Design review: a minibinder against a Capnocytophaga PIN domain

The target is a PIN domain-containing protein from Capnocytophaga, and the sequence used may be a single domain of it. Its binding site mixes exposed glutamates with hydrophobic side chains, spread over helices, loops and the edge of a strand. All structures and binding outcomes here come from computation, not measurement.

Target sequence: MRYLLDTNIILILFQGREKEIRKEIAEILENEKNKFFASIISLNEIIQLYRKKKIKGIDYDRYDTPLKFLKSIITQLPLITYLPFEEKHSLKVATLNFVPKHKDPNDLAIIAHAMSKKMTIISTDDLFPAYQKQGAKVIHNKR

Starting binder, 65 residues: QTIERILEVIEKAKNLSPEKKKKLRKLVRSEDYEVYLNKQPFTGDILLVAYNKKTKSYRMYFLQQ

Folding the sequences together gives this model.
């Protein structure tokens, strides 16, 4: 099975925050038949969060540049393949509508990217399941 | 990271059944796998990532210390 991880799932894995991962998702990660992906947009999102000091529980003295932080995530999580965001993925974004109370354009692009690649999304976001009516496949990691 | 260190981390994990510890020890000793430990500095908890060289596939386990 091919899974696309949202930005917060990547950070949870990087920080080893097991208590924030549901058992179903931990079992998916333990199965080597599964392949794990992320949108390149998630790497840009991580840089933004780092610069805003919004990533809790990291040592900003150890990871003293956004580049060093990002390189550490990539090297410590070799199971994740990062997918380029291409014109066809932007065309897919254009077919989607935000669900109520959802405003984040990066989230919409990540959902469109997963749909274009026919991947199941793993996400902590309570709003992502509502996109299943628009054709997304979502495994919701309730926190 | 040495095999002995990885096996010690697996044995000390508080969240793993004896069956899963046995499976992981077998995996660590296998020539088919490369195993990486990623340690969280302030909790001491560890992410075990295992790469199967024959299938080019990954497994991942949380190891609670």
């Amino acid at each position: 099975m091919r899974y696309l991880l949202d930005t917060n799932i990547i950070l949870i894995l990087f920080q080893g925050r097991e208590k924030e991962i549901r058992k179903e998702i931990a079992e998916i990660l333990e199965n080597e038949k599964n392949k794990f992906f992320a949108s390149i947009i998630s790497l840009n999102e991580i840089i933004q969060l780092y610069r805003k000091k919004k990533i809790k529980g990291i040592d900003y003295d150890r990871y003293d540049t956004p580049l060093k932080f990002l390189k550490s995530i990539i090297t410590q999580l070799p199971l994740i393949t990062y997918l380029p965001f291409e014109e066809k993925h932007s065309l897919k974004v254009a077919t989607l509508n935000f669900v109520p109370k959802h405003k984040d354009p990066n989230d919409l692009a990540i959902i469109a990217h997963a749909m274009s690649k026919k991947m199941t999304i793993i996400s902590t976001d309570d709003l992502f399941p509502a996109y299943q009516k628009q054709g997304a496949k979502v495994i919701h990691n309730k926190r | 990271q040495t095999i002995e260190r990885i096996l010690e981390v697996i044995e000390k994990a508080k969240n793993l059944s004896p069956e899963k510890k046995k499976k992981l020890r077998k995996l660590v000793r296998s020539e088919d796998y490369e195993v990486y430990l990623n340690k969280q500095p302030f909790t001491g908890d560890i992410l075990l990532v295992a790469y199967n060289k024959k299938t080019k596939s990954y497994r991942m386990y949380f190891l609670q210390q």

At the start, the binder's third strand runs along the site, with R59 pairing with target E32, M60 lying against target L13, L29 and L79, and F62 covering target G16, E18 and I21. Each design is compared with the parent, the best design up to that point.

Design 1. Summary for R59->V, F62->A and Q64->H: a large predicted setback. The model cannot place this binder with confidence, so there are no new contacts to read. In the parent, R59 forms a salt bridge with target E32, F62 covers target G16, E18 and I21, and Q64 only grazes the target. Losing the charge and the ring plausibly matters, but the edits cannot be separated.

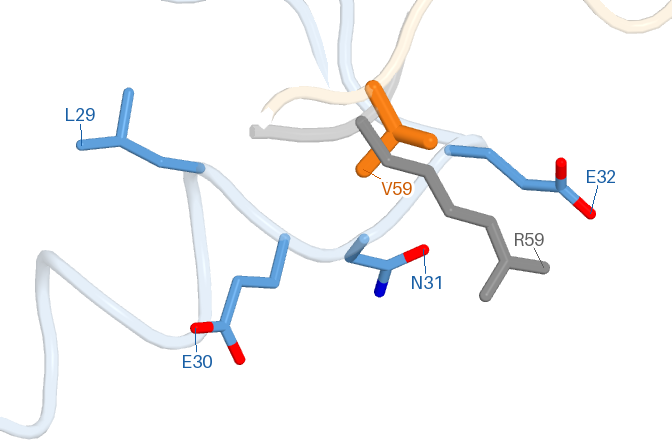
R59->V beside target L29, E30, N31 and E32, with the old side chain in gray, the new one in orange and the target's residues in blue. Each close-up shows one of several predicted models, with close polar atoms joined by dashes; a bond that most other predictions lack is treated as absent in the text.

Design 2. F62->I is evaluated alone, and the predicted effect on binding is unfavorable. Isoleucine still reaches target E18 and I21 but loses G16, and a new hydrogen bond from binder T43 to the backbone of target Q15 does not make up for it. Glycine leaves the backbone exposed, and a flat ring probably covers that surface better than a shorter, branched side chain.

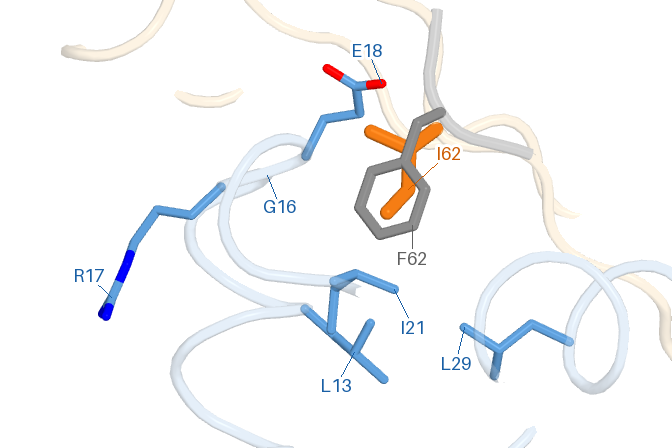
F62->I among target L13, G16, R17, E18, I21 and L29.

Design 3. S57->G brings a predicted gain in complex formation. Serine in the third strand rests against target E32, whereas glycine hardly meets it. Binder N52, already hydrogen-bonded to E32, now lies against it too. Removing the side chain may give the glutamate room to settle against N52. This design becomes the parent.

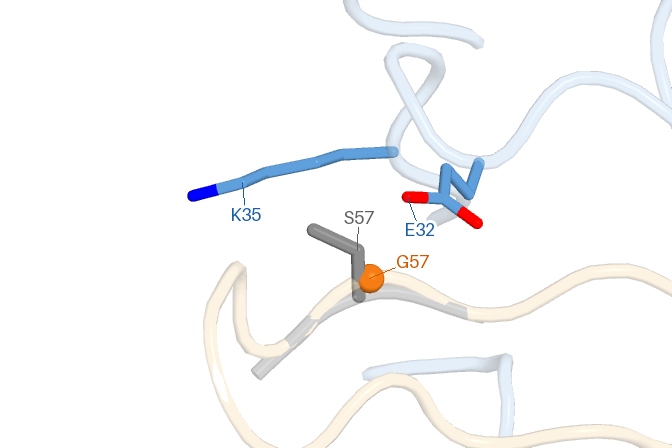
S57->G near target E32 and K35.

Design 4. For this binder, Q40->F, G57->I and M60->L are predicted to hinder binding severely. No reliable complex emerges. Phenylalanine lacks the amide with which Q40 can hydrogen-bond to the backbone of target F14, and isoleucine puts bulk back beside target E32. Leucine is hydrophobic like M60 but may fit differently among target L13, L29 and L79. Any of these could be responsible.

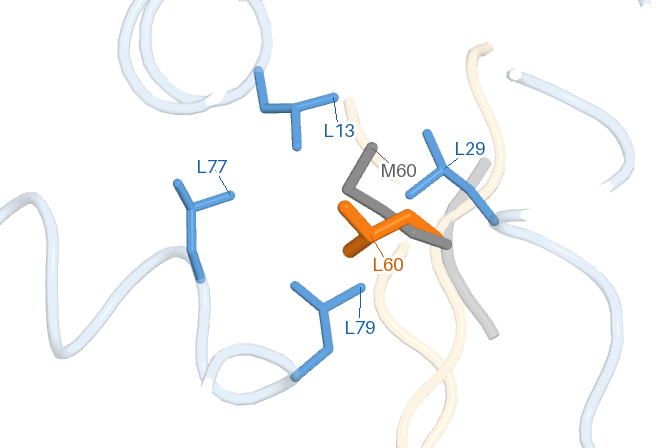
M60->L with target L13, L29, L77 and L79.

Design 5. Summary for V49->Q, M60->N and F62->H: a large setback in predicted binding. Q49 keeps valine's contact with target P78, and H62 keeps the ring's contacts with target G16 and E18. N60 retains the backbone pairing with target L29 and adds a hydrogen bond there, but loses target L13. Binder N15 and N38 lose their hydrogen bonds to target E18 and Q76, while a few contacts appear elsewhere. The likely cost is burying polar groups against a largely hydrophobic surface.

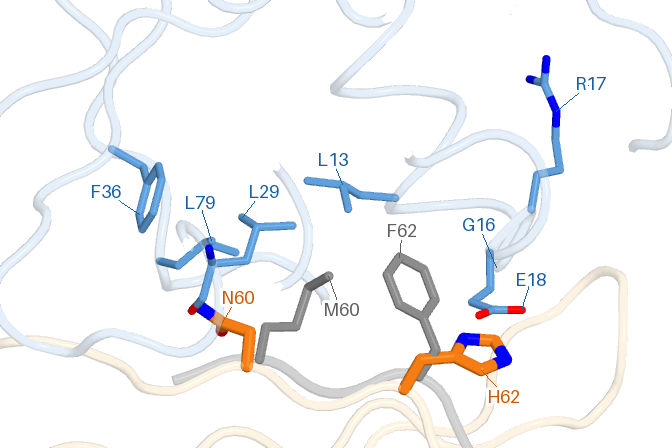
M60->N and F62->H with target L13, G16, R17, E18, L29, F36 and L79.

Design 6. Q40->I, R59->Y and F62->G are assessed together, and the computed call is strongly unfavorable. The binder's position on the target becomes uncertain. In the parent, Q40 bonds to the backbone of target F14, R59 bonds to the backbone of target E30 and pairs with E32, and F62 covers target G16 and E18. As in design 1, the charge at 59 and the ring at 62 go together, so their shares are unknown.

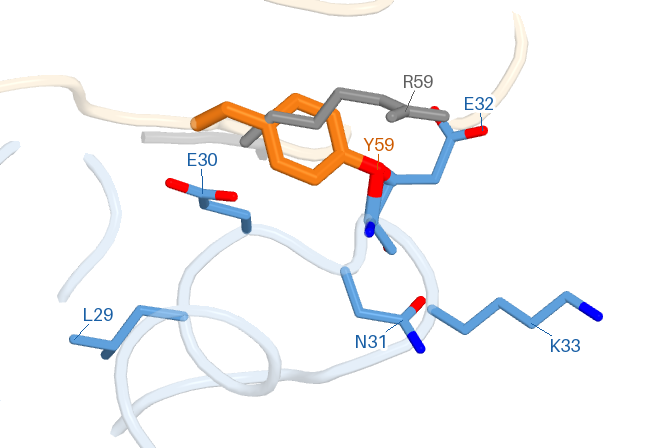
R59->Y beside target L29, E30, N31, E32 and K33.

Design 7. N15->M with Y61->K gives a large predicted loss. The model settles on no trustworthy arrangement. The parent's loop residue N15 hydrogen-bonds to target E18, which methionine cannot do in the same way, and Y61 lies against target E30. Lysine might seem a natural partner for that glutamate, but this pair of edits gives the idea no support.

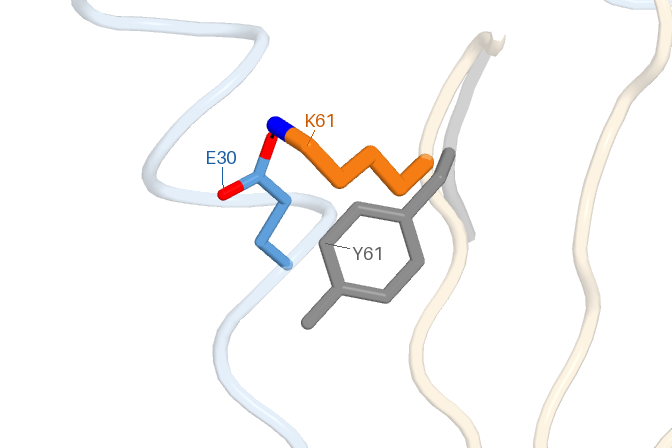
Y61->K next to target E30.

Design 8. F42->W and V49->F are predicted to help binding. At loop position 42, contact shifts from target G57, I58 and D59 to target F14. In the second strand, F49 keeps valine's contact with target P78 and extends to L77, while binder M60 loses target L13. The larger rings may bury more hydrophobic surface, though neither is tested alone. Both edits carry forward.

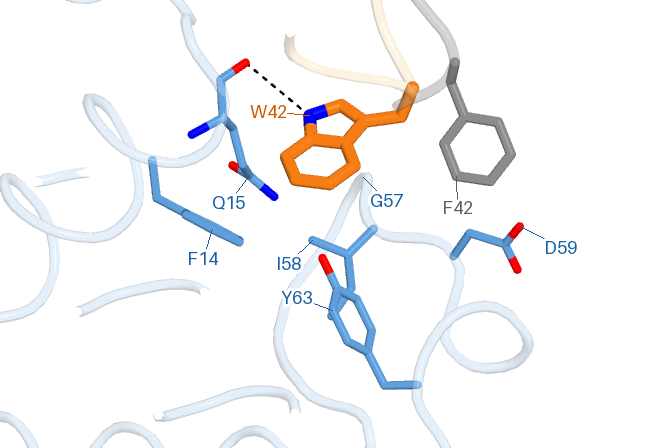
F42->W with target F14, Q15, G57, I58, D59 and Y63.

Design 9. Summary for N15->Q, Y36->F and F62->Y: a predicted setback. Q15 loses the asparagine's hydrogen bond to target E18. F36 stays against target P78 as tyrosine did, and Y62 adds target L13 to G16 and E18. Binder F49 loses target L77, and T55 gains a backbone bond to target K35. The lost contacts may outweigh the gains, even though each substitution is conservative.

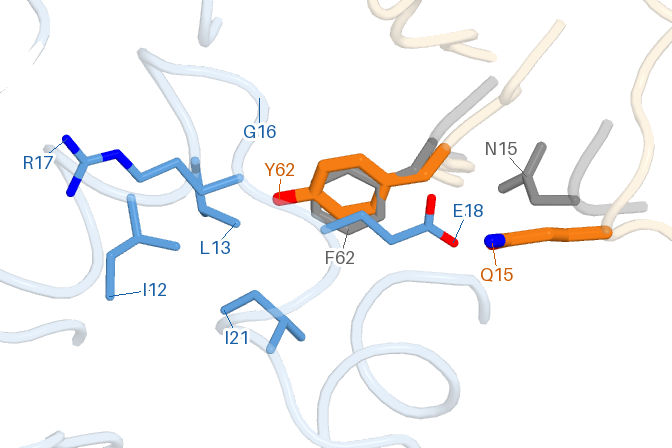
F62->Y and N15->Q with target I12, L13, G16, R17, E18 and I21.

Design 10. Y61->W is tested by itself, and the predicted call is unfavorable. Tryptophan lies against target E30 as tyrosine does, but binder R59 loses its salt bridge with target E32. The bulkier ring reaches no new partner and may disturb that nearby charge pair.

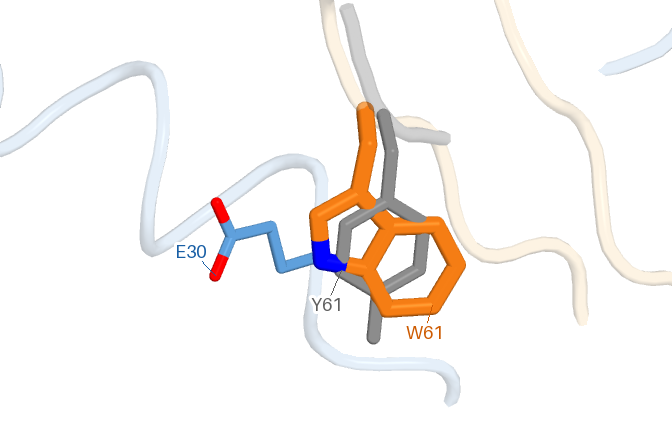
Y61->W next to target E30.

Design 11. K56->G makes no real difference to predicted complex formation. This position hydrogen-bonds to target K35 through its backbone, which glycine does equally well, so the lysine side chain appears dispensable. The parent stays, with K56.

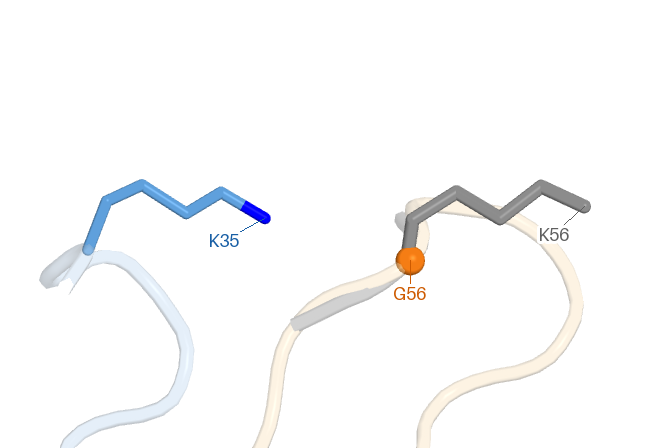
K56->G beside target K35.

Design 12. For this binder, K23->E, D45->V and Q64->R are expected to help binding. Position 23, in the second helix, has no lasting contact before or after. D45 only brushes target G16, while V45 sits against G16 and E18. R64 turns glutamine's hydrogen bond with target E18 into a salt bridge, and binder N15 gives up its bond to that residue. Removing an acid near E18 and supplying a base plausibly suits the glutamate. All three edits pass to the new parent.

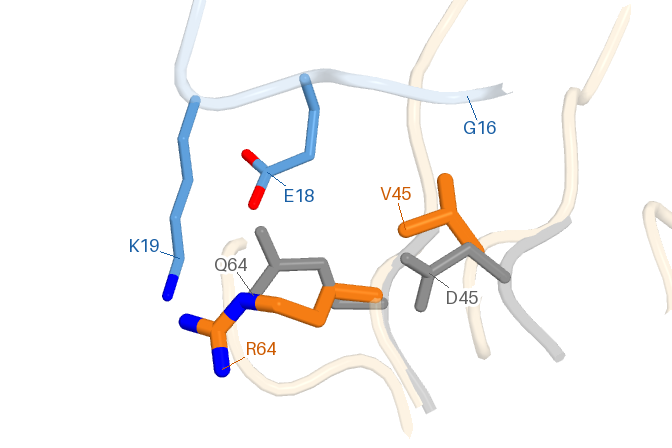
Q64->R and D45->V with target G16, E18 and K19.

Design 13. Summary for Y61->I: a setback in modelled binding. Isoleucine still touches target E30. Binder F62 loses target G16, while binder Q40, W42 and T43 pick up contacts with target G16, G57 and Q15, respectively. These shifts do not clearly explain the result. With design 10, it suggests that tyrosine's particular fit matters more than simply touching E30.

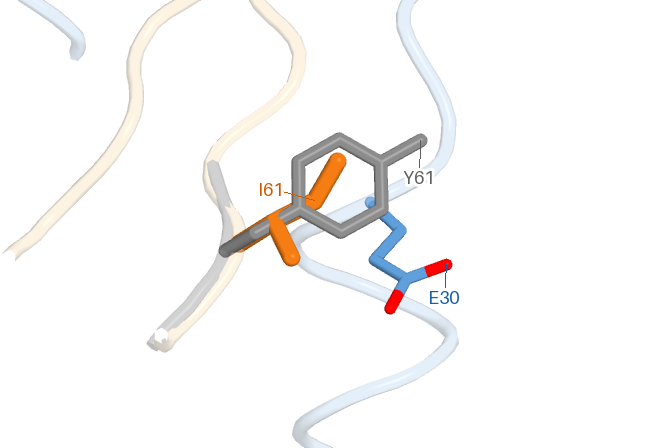
Y61->I next to target E30.

Design 14. Y58->H and R64->G are evaluated as a pair, and the prediction is unfavorable. H58 keeps the contacts with target P78 and L79, though with a smaller, more polar ring. G64 forfeits the salt bridge to target E18, and binder N15 regains its hydrogen bond there. Binder P41, V45 and F62 lose target R62, E18 and L13, respectively. The missing salt bridge is a plausible cause, but histidine may contribute.

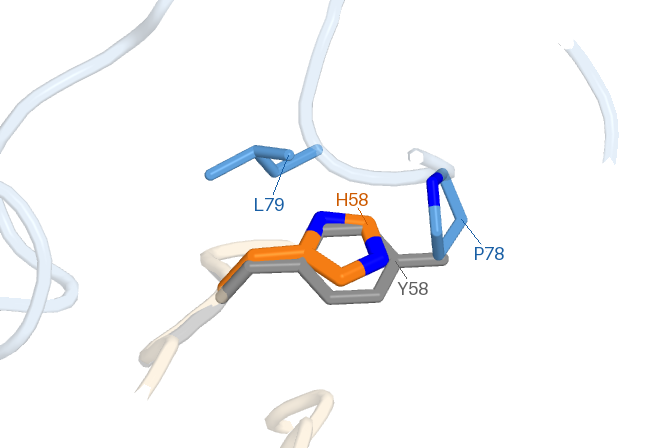
Y58->H with target P78 and L79.

Design 15. Q40->K with W42->E yields a predicted gain. K40, in the first strand, preserves the hydrogen bonds to target Q76 and the F14 backbone, and now also lies along target Q15 and G16. Position 42 trades target F14, R62 and Y63 for Q15 and I58. Binder T43 gains hydrogen bonds to the backbone of target Q15 and G16, while binder N38 loses its bond to Q76 and F62 leaves G16. The benefit may come from the loop reseating against exposed target backbone, as no new salt bridge appears. Both edits are kept.

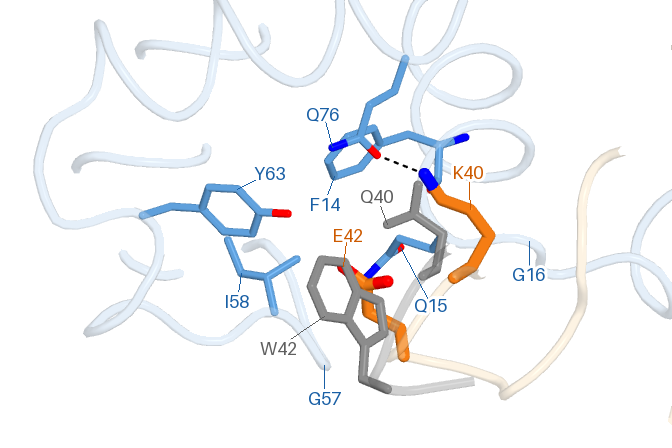
W42->E and Q40->K with target F14, Q15, G16, G57, I58, Y63 and Q76.

Design 16. E42->D and Y61->N are predicted to hinder binding. The shorter aspartate loses target Q15 and only skims target G57, I58 and R62. N61 adds a hydrogen bond to target E30, and binder R59 bonds to that residue's backbone, but R59 loses its salt bridge with target E32. Binder T43 and M60 also lose target R17 and L79. The new hydrogen bonds apparently cannot offset the looser fit.

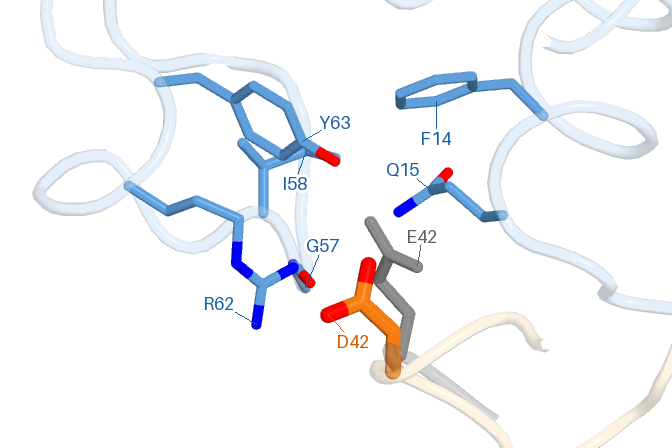
E42->D with target F14, Q15, G57, I58, R62 and Y63.

Design 17. Summary for F62->R and R64->Y: a large predicted setback. The salt bridge with target E18 moves from binder position 64 to 62, and Y64 merely rests against the glutamate. The new arginine also bonds to the E18 backbone and keeps target I21, but loses target L13. Binder E42 comes away from target Q15 and I58. The charge pair survives, so the cost may lie in placing a charged group where a ring covered hydrophobic surface.

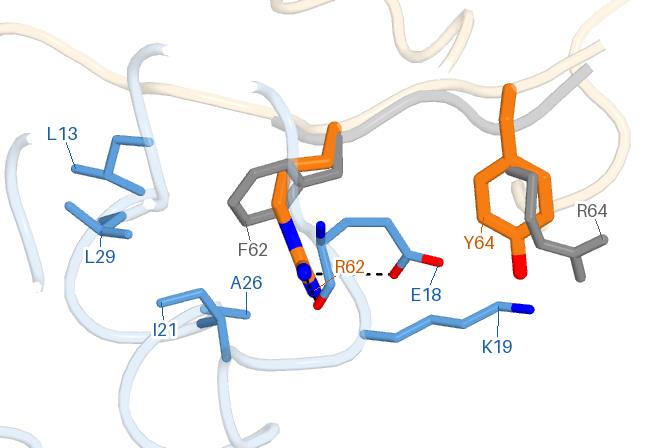
F62->R and R64->Y with target L13, E18, K19, I21, A26 and L29.

The best overall is design 15, which carries K23->E, Q40->K, F42->E, D45->V, V49->F, S57->G and Q64->R relative to the start. It is predicted to bind far better than the starting binder, and its interface is modelled with confidence.

Final binder: QTIERILEVIEKAKNLSPEKKKELRKLVRSEDYEVYLNKKPETGVILLFAYNKKTKGYRMYFLRQ

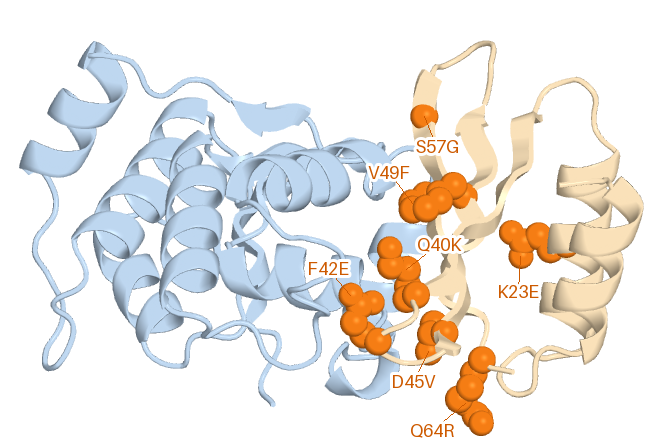
The whole final complex, with the target in pale blue, the binder in pale orange and side chains that differ from the start as orange spheres.

The predictions favor a binder whose third strand pairs with the backbone of target L29 and presents hydrophobic side chains to the surface around it. Binder M60 meets target L79, and F62 meets target L13 and I21. Aromatic residues at binder 36, 49 and 58 surround target P78. The target's glutamates are best served by basic partners, with binder K20 at E30, R59 at E32 and R64 at E18. Tyrosine is preferred at binder 61 and glycine over serine at 57, while the side chain at 56 seems to matter little.

Along target F14 to G16, the favored arrangement has binder K40 and T43 bonding to the backbone, with the long side chain of E42 and a small hydrophobic V45 nearby. The predictions argue against replacing F62 or Y61, putting polar residues at 49 or 60, shortening E42, or removing the arginines at 59 and 64. Only the preferences at 57, 61 and 62, and the tolerance at 56, have support from single edits. The rest are inferred from modelled contacts and from edits made together.